Engineer: The target is a bacterial signal transduction protein with CBS domains.

Target sequence: MFKSVLIKDYMATNLTTFTPGLEISQAIKYLNTHKISGAPVVDERGTLVGMLSEKDCLQVALQSTYYEDWVGGVVSEYMTEELETVPDTASIVDVAEKFLKSSFKRYPVLDEDGELVGQISRSDVLRALDELW

Starting nanobody sequence: DVQLVESGGGLVQAGGSLRLSCAASGFTDEVLFDYWGRQAPGKGREWVSDIDVADGSTYYASSVKGRFTISRDNAKNTLYLQMNNLKPEDTALYYCVKLVVLPGNTLADVWGQGTQVTVSS

In silico complex, binder last:
Amino acid sequence: MFKSVLIKDYMATNLTTFTPGLEISQAIKYLNTHKISGAPVVDERGTLVGMLSEKDCLQVALQSTYYEDWVGGVVSEYMTEELETVPDTASIVDVAEKFLKSSFKRYPVLDEDGELVGQISRSDVLRALDELW
Amino acid sequence: DVQLVESGGGLVQAGGSLRLSCAASGFTDEVLFDYWGRQAPGKGREWVSDIDVADGSTYYASSVKGRFTISRDNAKNTLYLQMNNLKPEDTALYYCVKLVVLPGNTLADVWGQGTQVTVSS
Repeated sequence: MFKSVLIKDYMATNLTTFTPGLEISQAIKYLNTHKISGAPVVDERGTLVGMLSEKDCLQVALQSTYYEDWVGGVVSEYMTEELETVPDTASIVDVAEKFLKSSFKRYPVLDEDGELVGQISRSDVLRALDELW
Repeated sequence: DVQLVESGGGLVQAGGSLRLSCAASGFTDEVLFDYWGRQAPGKGREWVSDIDVADGSTYYASSVKGRFTISRDNAKNTLYLQMNNLKPEDTALYYCVKLVVLPGNTLADVWGQGTQVTVSS
């Protein structure tokens, strides 16, 4: 019988998020300035509607080459809408297994009402496993 | 109620100048950047210039660098765009935008309705 350790005790809760209408160049500038590899996208009610990742930002940079200038647009035009999320009741082990099966570096964490309450990274999981062992 | 009201657009001949203003009111959230965008007929929106509210650093799209100057009057909460040596390619709806930090550390844009600039040959 193992003790379940929940990700909500280790997840980041001081999140930067974007709105879908945010200009993409401003989102990328913010990510670069603050050394953030990506951020959740939430609507006006706080509902998770997407994720803007480093890969999404590279697509913007590539498209900007065609115009020899920064291409305009908003976050919702470039964000990833097919999301993989985890519930805040998930155990550290469950999320570790999920990371092993994917290339994602982090997952948005939702509560039982579907609201964004945090973000869990591979390093958060590793830190939790180290502290518990 | 937050408001952004652009003014100063109009019809001008090529080589002329215009100065756009954007008056802001009702903002209680932290503003990180002020910027100008534009949208030419039949084209997508294009970023033109921004100014960092904290340190005053300015940035320009290559198509306007050397001709346009962004500035901000913090006391009046007003953003300006001085446009010199205007070209027909500068014809567009110009709008001001503020990048704000909403509660919960959510970054959002607030948009004005825009002011039309038309540059004739």

Analyst: All structures and outcomes discussed here are computed predictions, not laboratory measurements.

Engineer: Numbering sequentially along each chain, what does Gly104Arg in the binder's CDR3 do?

Analyst: It scores above the starting design, which has no reliable pose. The new arginine hydrogen-bonds to the backbone of target Leu116, so its long side chain may help anchor the loop. This becomes the best design so far.

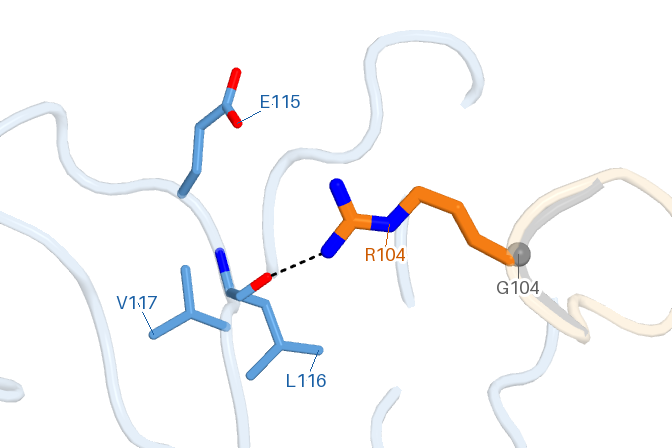
Gly104Arg near target Glu115, Leu116 and Val117, with the old side chain gray, the new one orange and target residues blue. These views use one predicted model apiece and draw its polar contacts as dashes; some don't hold up in repeat predictions, and the text doesn't count them.

Engineer: Building on that, what about Thr106Tyr in the same loop?

Analyst: That scores far below the best design so far. Thr106 hydrogen-bonds to target Thr17, whereas the tyrosine design cannot be placed with confidence. The site may suit a small polar group better than a bulky ring. Threonine stays.

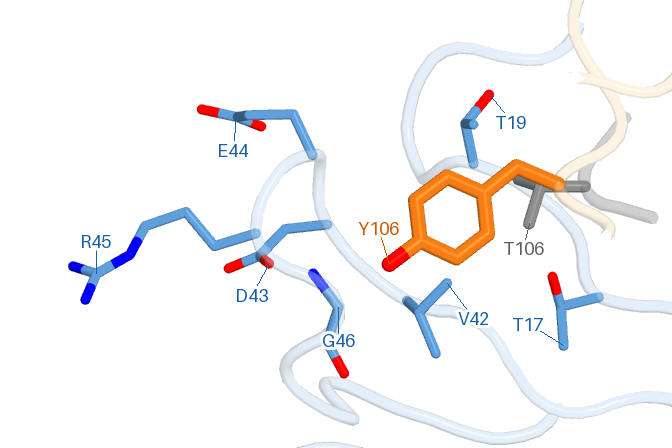
Thr106Tyr with target Thr17, Thr19 and Val42.

Engineer: And Tyr59Lys in CDR2?

Analyst: It scores about level, so it is not adopted. The tyrosine only grazes target Lys29. Lysine packs against that residue but brings positive charges together, and the effects may cancel.

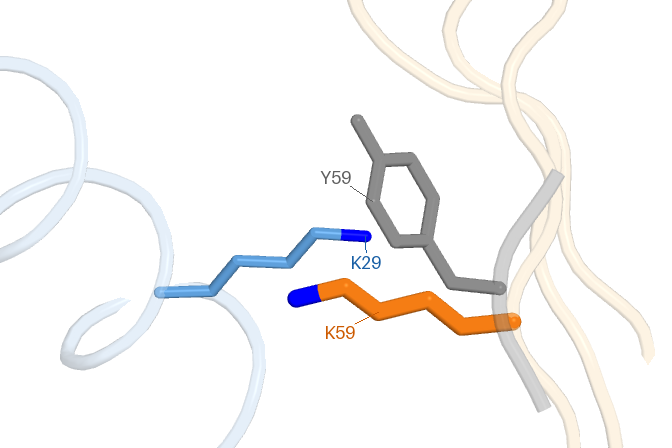
Tyr59Lys beside target Lys29.

Engineer: How does Leu107Glu in CDR3 fare?

Analyst: It scores far below the best design so far. Leu107 packs against target Phe18 and Tyr30 while its backbone pairs with those of target Thr17 and Thr19. With glutamate, no dependable pose emerges, plausibly because burying a charge against aromatic rings is costly. Leucine is retained.

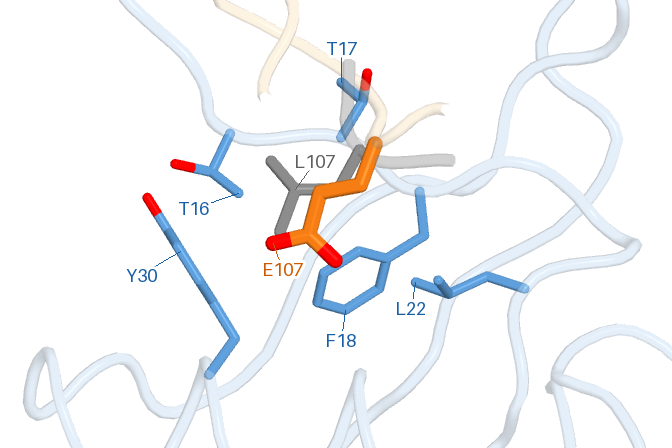
Leu107Glu laid onto the earlier design's pose, with target Thr17, Phe18 and Tyr30.

Engineer: What happens with Leu99Tyr, near the start of CDR3?

Analyst: This design also scores far below, and is dropped. Leu99 makes only light contact with target Leu22 and Gln26, yet tyrosine leaves the pose uncertain. Those contacts do not explain so large a fall, though the ring may lack room.

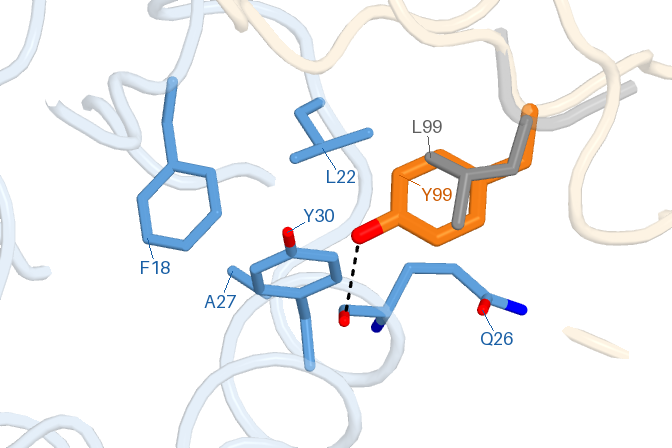
Leu99Tyr with target Leu22, Gln26 and Tyr30.

Engineer: What about Ala108Tyr and Asp109Val together in CDR3?

Analyst: The pair scores far below the best design so far, and neither is kept. Ala108 rests against target Thr19, while Asp109 packs against target Leu22 and hydrogen-bonds to the backbone of target Glu23. The new design has no trustworthy pose. Added bulk or the loss of aspartate's hydrogen bond could be responsible, but the effects cannot be separated.

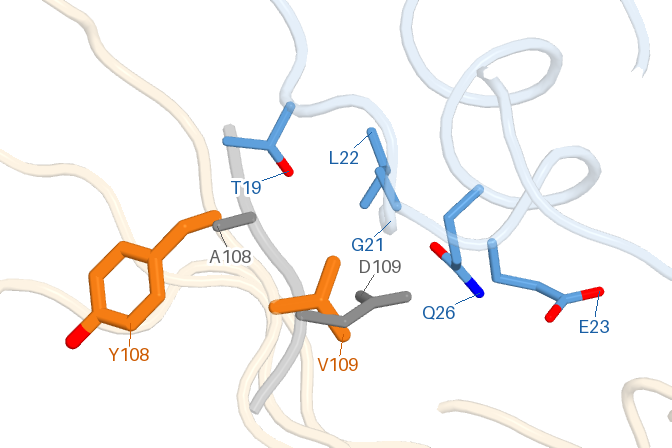
Ala108Tyr and Asp109Val laid onto the earlier design's pose, with target Thr19, Leu22 and Glu23.

Engineer: And Asn105Thr, also in CDR3?

Analyst: It scores below the best design so far. Asn105 lies against target Leu15, hydrogen-bonds to that residue's backbone and to target Thr16, and pairs backbone to backbone with target Thr17. With threonine, the placement becomes uncertain. Although polar, its shorter, branched side chain probably cannot reach the same partners. Asparagine stays.

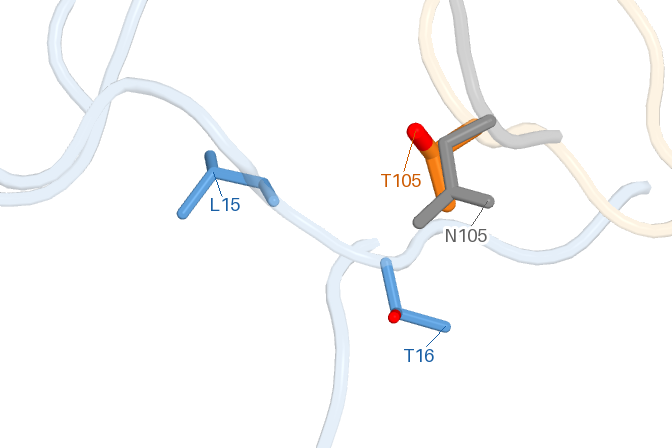
Asn105Thr beside target Leu15 and Thr16.

Engineer: What does Phe33Tyr do in CDR1?

Analyst: It scores above the best design so far and is carried forward with Arg104. Both rings pack against target Lys29, so the contacts do not explain the gain. The added hydroxyl may simply suit a partly exposed position.

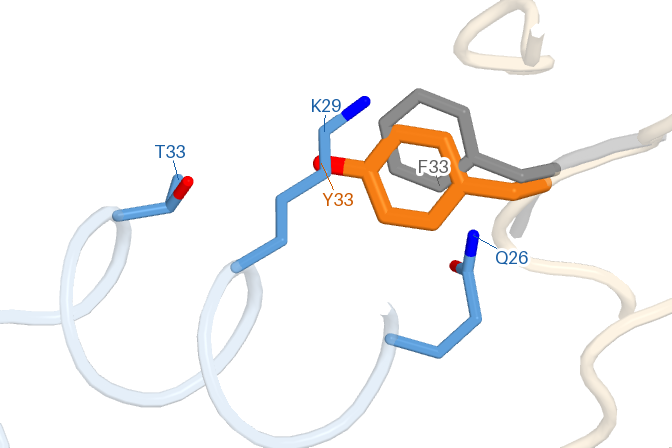
Phe33Tyr with target Gln26, Lys29 and Thr33.

Engineer: Back in CDR3, how does Ala108Met compare?

Analyst: It scores about the same, and alanine remains. Methionine sits against target Thr19 just as alanine does, suggesting that extra nonpolar length is tolerated but adds little.

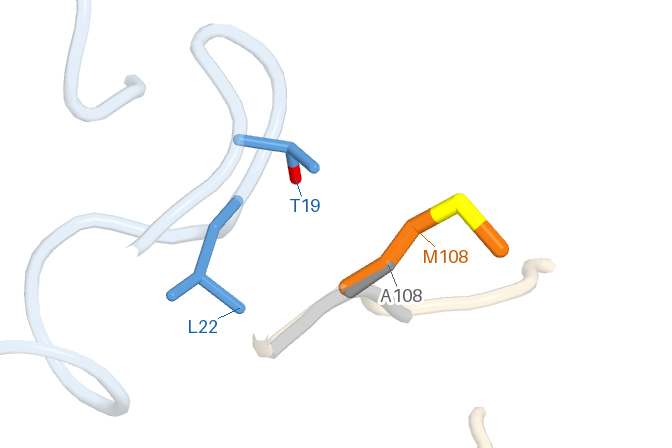
Ala108Met near target Thr19 and Leu22.

Engineer: And Ala108Thr at that position?

Analyst: That one scores above the best design so far and replaces it. Threonine keeps the packing against target Thr19 and adds a hydrogen bond to it, although a hydrogen bond from the binder's Leu107 backbone to that residue is lost. Since methionine brings no gain, a polar partner seems to matter more here than size.

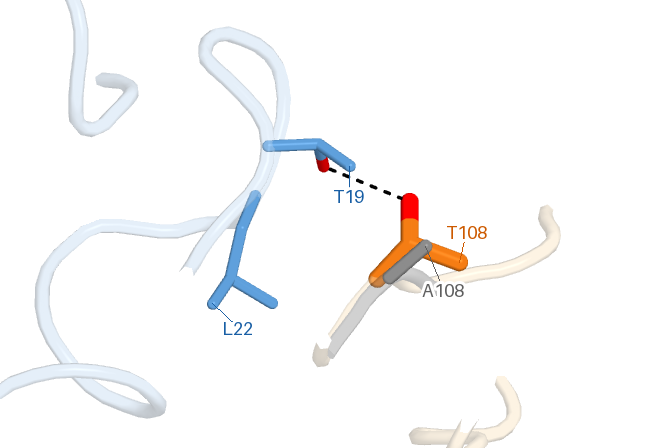
Ala108Thr near target Thr19 and Leu22.

Engineer: What about Ala54Ser in CDR2?

Analyst: The design scores roughly level and is set aside. Neither alanine nor serine keeps a consistent contact with the target, which probably explains why the hydroxyl makes little difference.

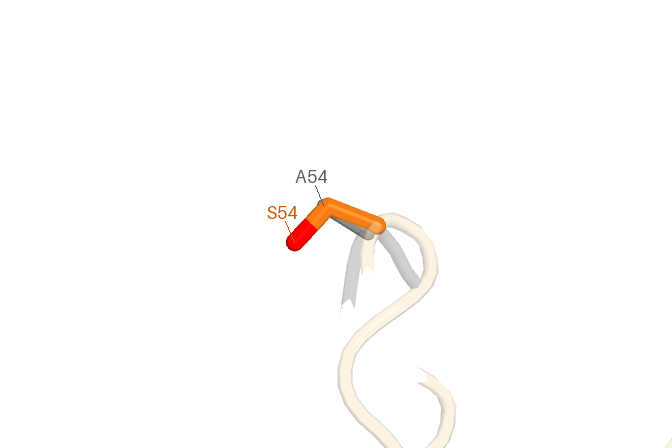
Ala54Ser, with no target residue close enough to be drawn.

Engineer: How does Asn105Val in CDR3 turn out?

Analyst: It scores below the best design so far. Valine preserves the backbone pairing with target Thr17 and packs against target Thr16, and binder Leu107 regains its lost bond to target Thr19. However, the packing against target Leu15 disappears, along with asparagine's side-chain hydrogen bonds. With threonine also falling short, the amide's reach and polarity both appear useful, and Asn105 stays.

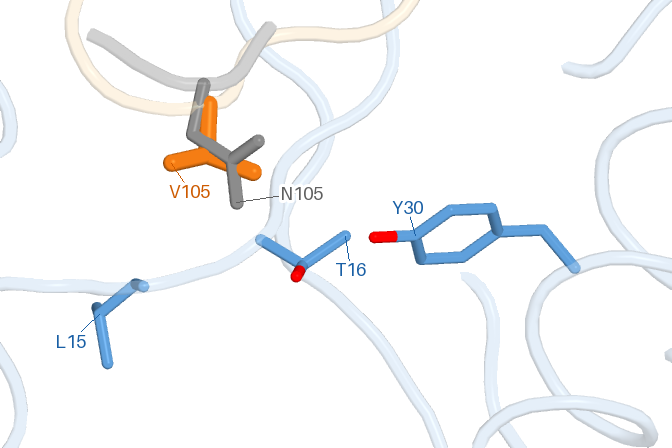
Asn105Val with target Leu15, Thr16 and Tyr30.

Engineer: What happens when Tyr35Thr in CDR1 is combined with Val101Arg in CDR3?

Analyst: Together they score above the best design so far, and both are kept. Tyr35 packs against target Gln26, which the smaller threonine only brushes. Val101 has no lasting target contact, while arginine just reaches target Tyr30. Elsewhere, binder Tyr33 and Leu99 now pack against target Tyr30, and binder Thr106 against target Phe18. The binder may settle more closely onto these aromatic residues, but neither substitution can take the credit alone.

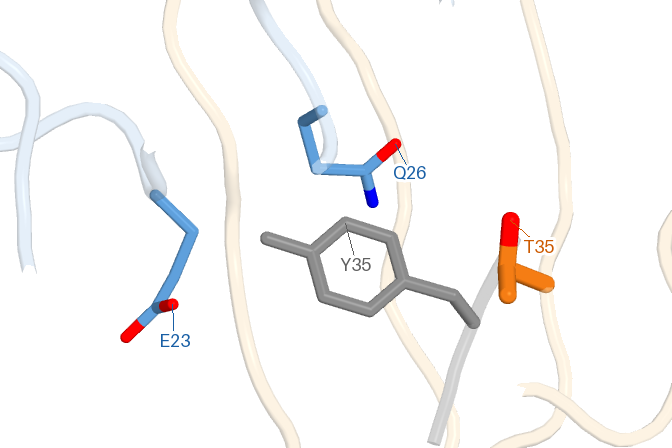
Tyr35Thr near target Glu23 and Gln26.

Engineer: From there, what does Arg101Leu do?

Analyst: It scores below that design, so arginine stays. Leucine loses the light contact with target Tyr30, and binder Thr106 stops packing against target Phe18, although binder Thr35 gains a hydrogen bond to target Gln26. Arginine may therefore help indirectly, by influencing how CDR3 sits.

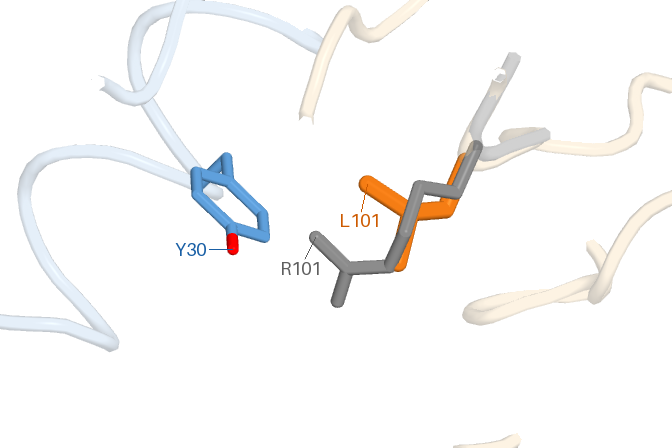
Arg101Leu with target Tyr30.

Engineer: And Thr35Pro together with Arg101Gly?

Analyst: This combination scores far below the best design so far and is discarded. Proline grazes target Gln26 much as threonine does, glycine makes no stable target contact, and binder Thr106 again loses its packing against target Phe18. These modest changes do not account for the size of the drop. Proline could distort the backbone, or glycine could loosen the loop.

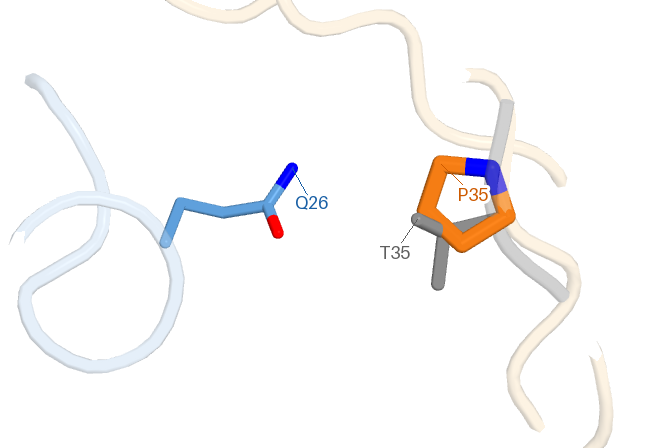
Thr35Pro beside target Gln26.

Engineer: Which design is best overall?

Analyst: The one carrying Phe33Tyr, Tyr35Thr, Val101Arg, Gly104Arg and Ala108Thr. It scores far above the start, and its interface is predicted with confidence.

Final sequence: DVQLVESGGGLVQAGGSLRLSCAASGFTDEVLYDTWGRQAPGKGREWVSDIDVADGSTYYASSVKGRFTISRDNAKNTLYLQMNNLKPEDTALYYCVKLVRLPRNTLTDVWGQGTQVTVSS

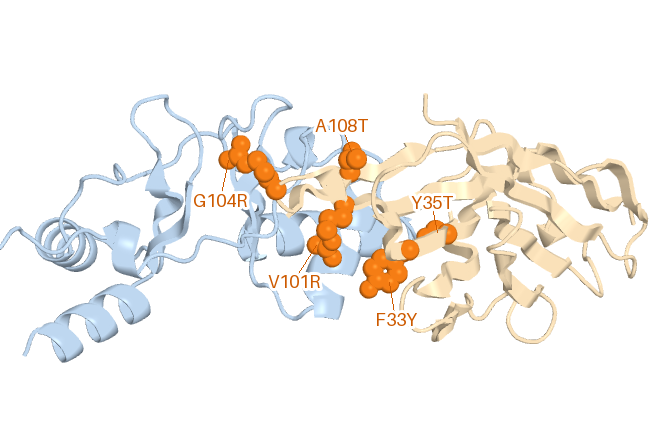
The whole final complex, with the target pale blue, the binder pale orange and the side chains that differ from the start as orange spheres.

Engineer: What does this target want from a binder?

Analyst: The predictions favor a CDR3 whose residues 105 to 109 run along the target loop from Leu15 to Glu23, pairing with its backbone. On the binder, that means an amide at 105, small hydroxyl-bearing side chains at 106 and 108 for target Thr17 and Thr19, and a hydrophobic leucine at 107 for target Phe18 and Tyr30. Binder Asp109 adds a hydrogen bond to the target backbone, though it is never changed alone.

Around that stretch, binder Tyr33 and Leu99 pack against target Tyr30. Arginine is favored at binder positions 101 and 104, though neither is a main contact in the final model, and the first is paired with a small threonine at 35. Positions left unchanged also take part: binder Arg45 and Asp50 form salt bridges with target Glu23 and Lys29 respectively, and the framework's Trp47 and Trp111 lie against target Trp70.

In the binder, the predictions argue against tyrosine at 99 or 106, a negative charge at 107, short branched residues at 105 and leucine at 101. They also disfavor Tyr108 combined with Val109, and Pro35 combined with Gly101.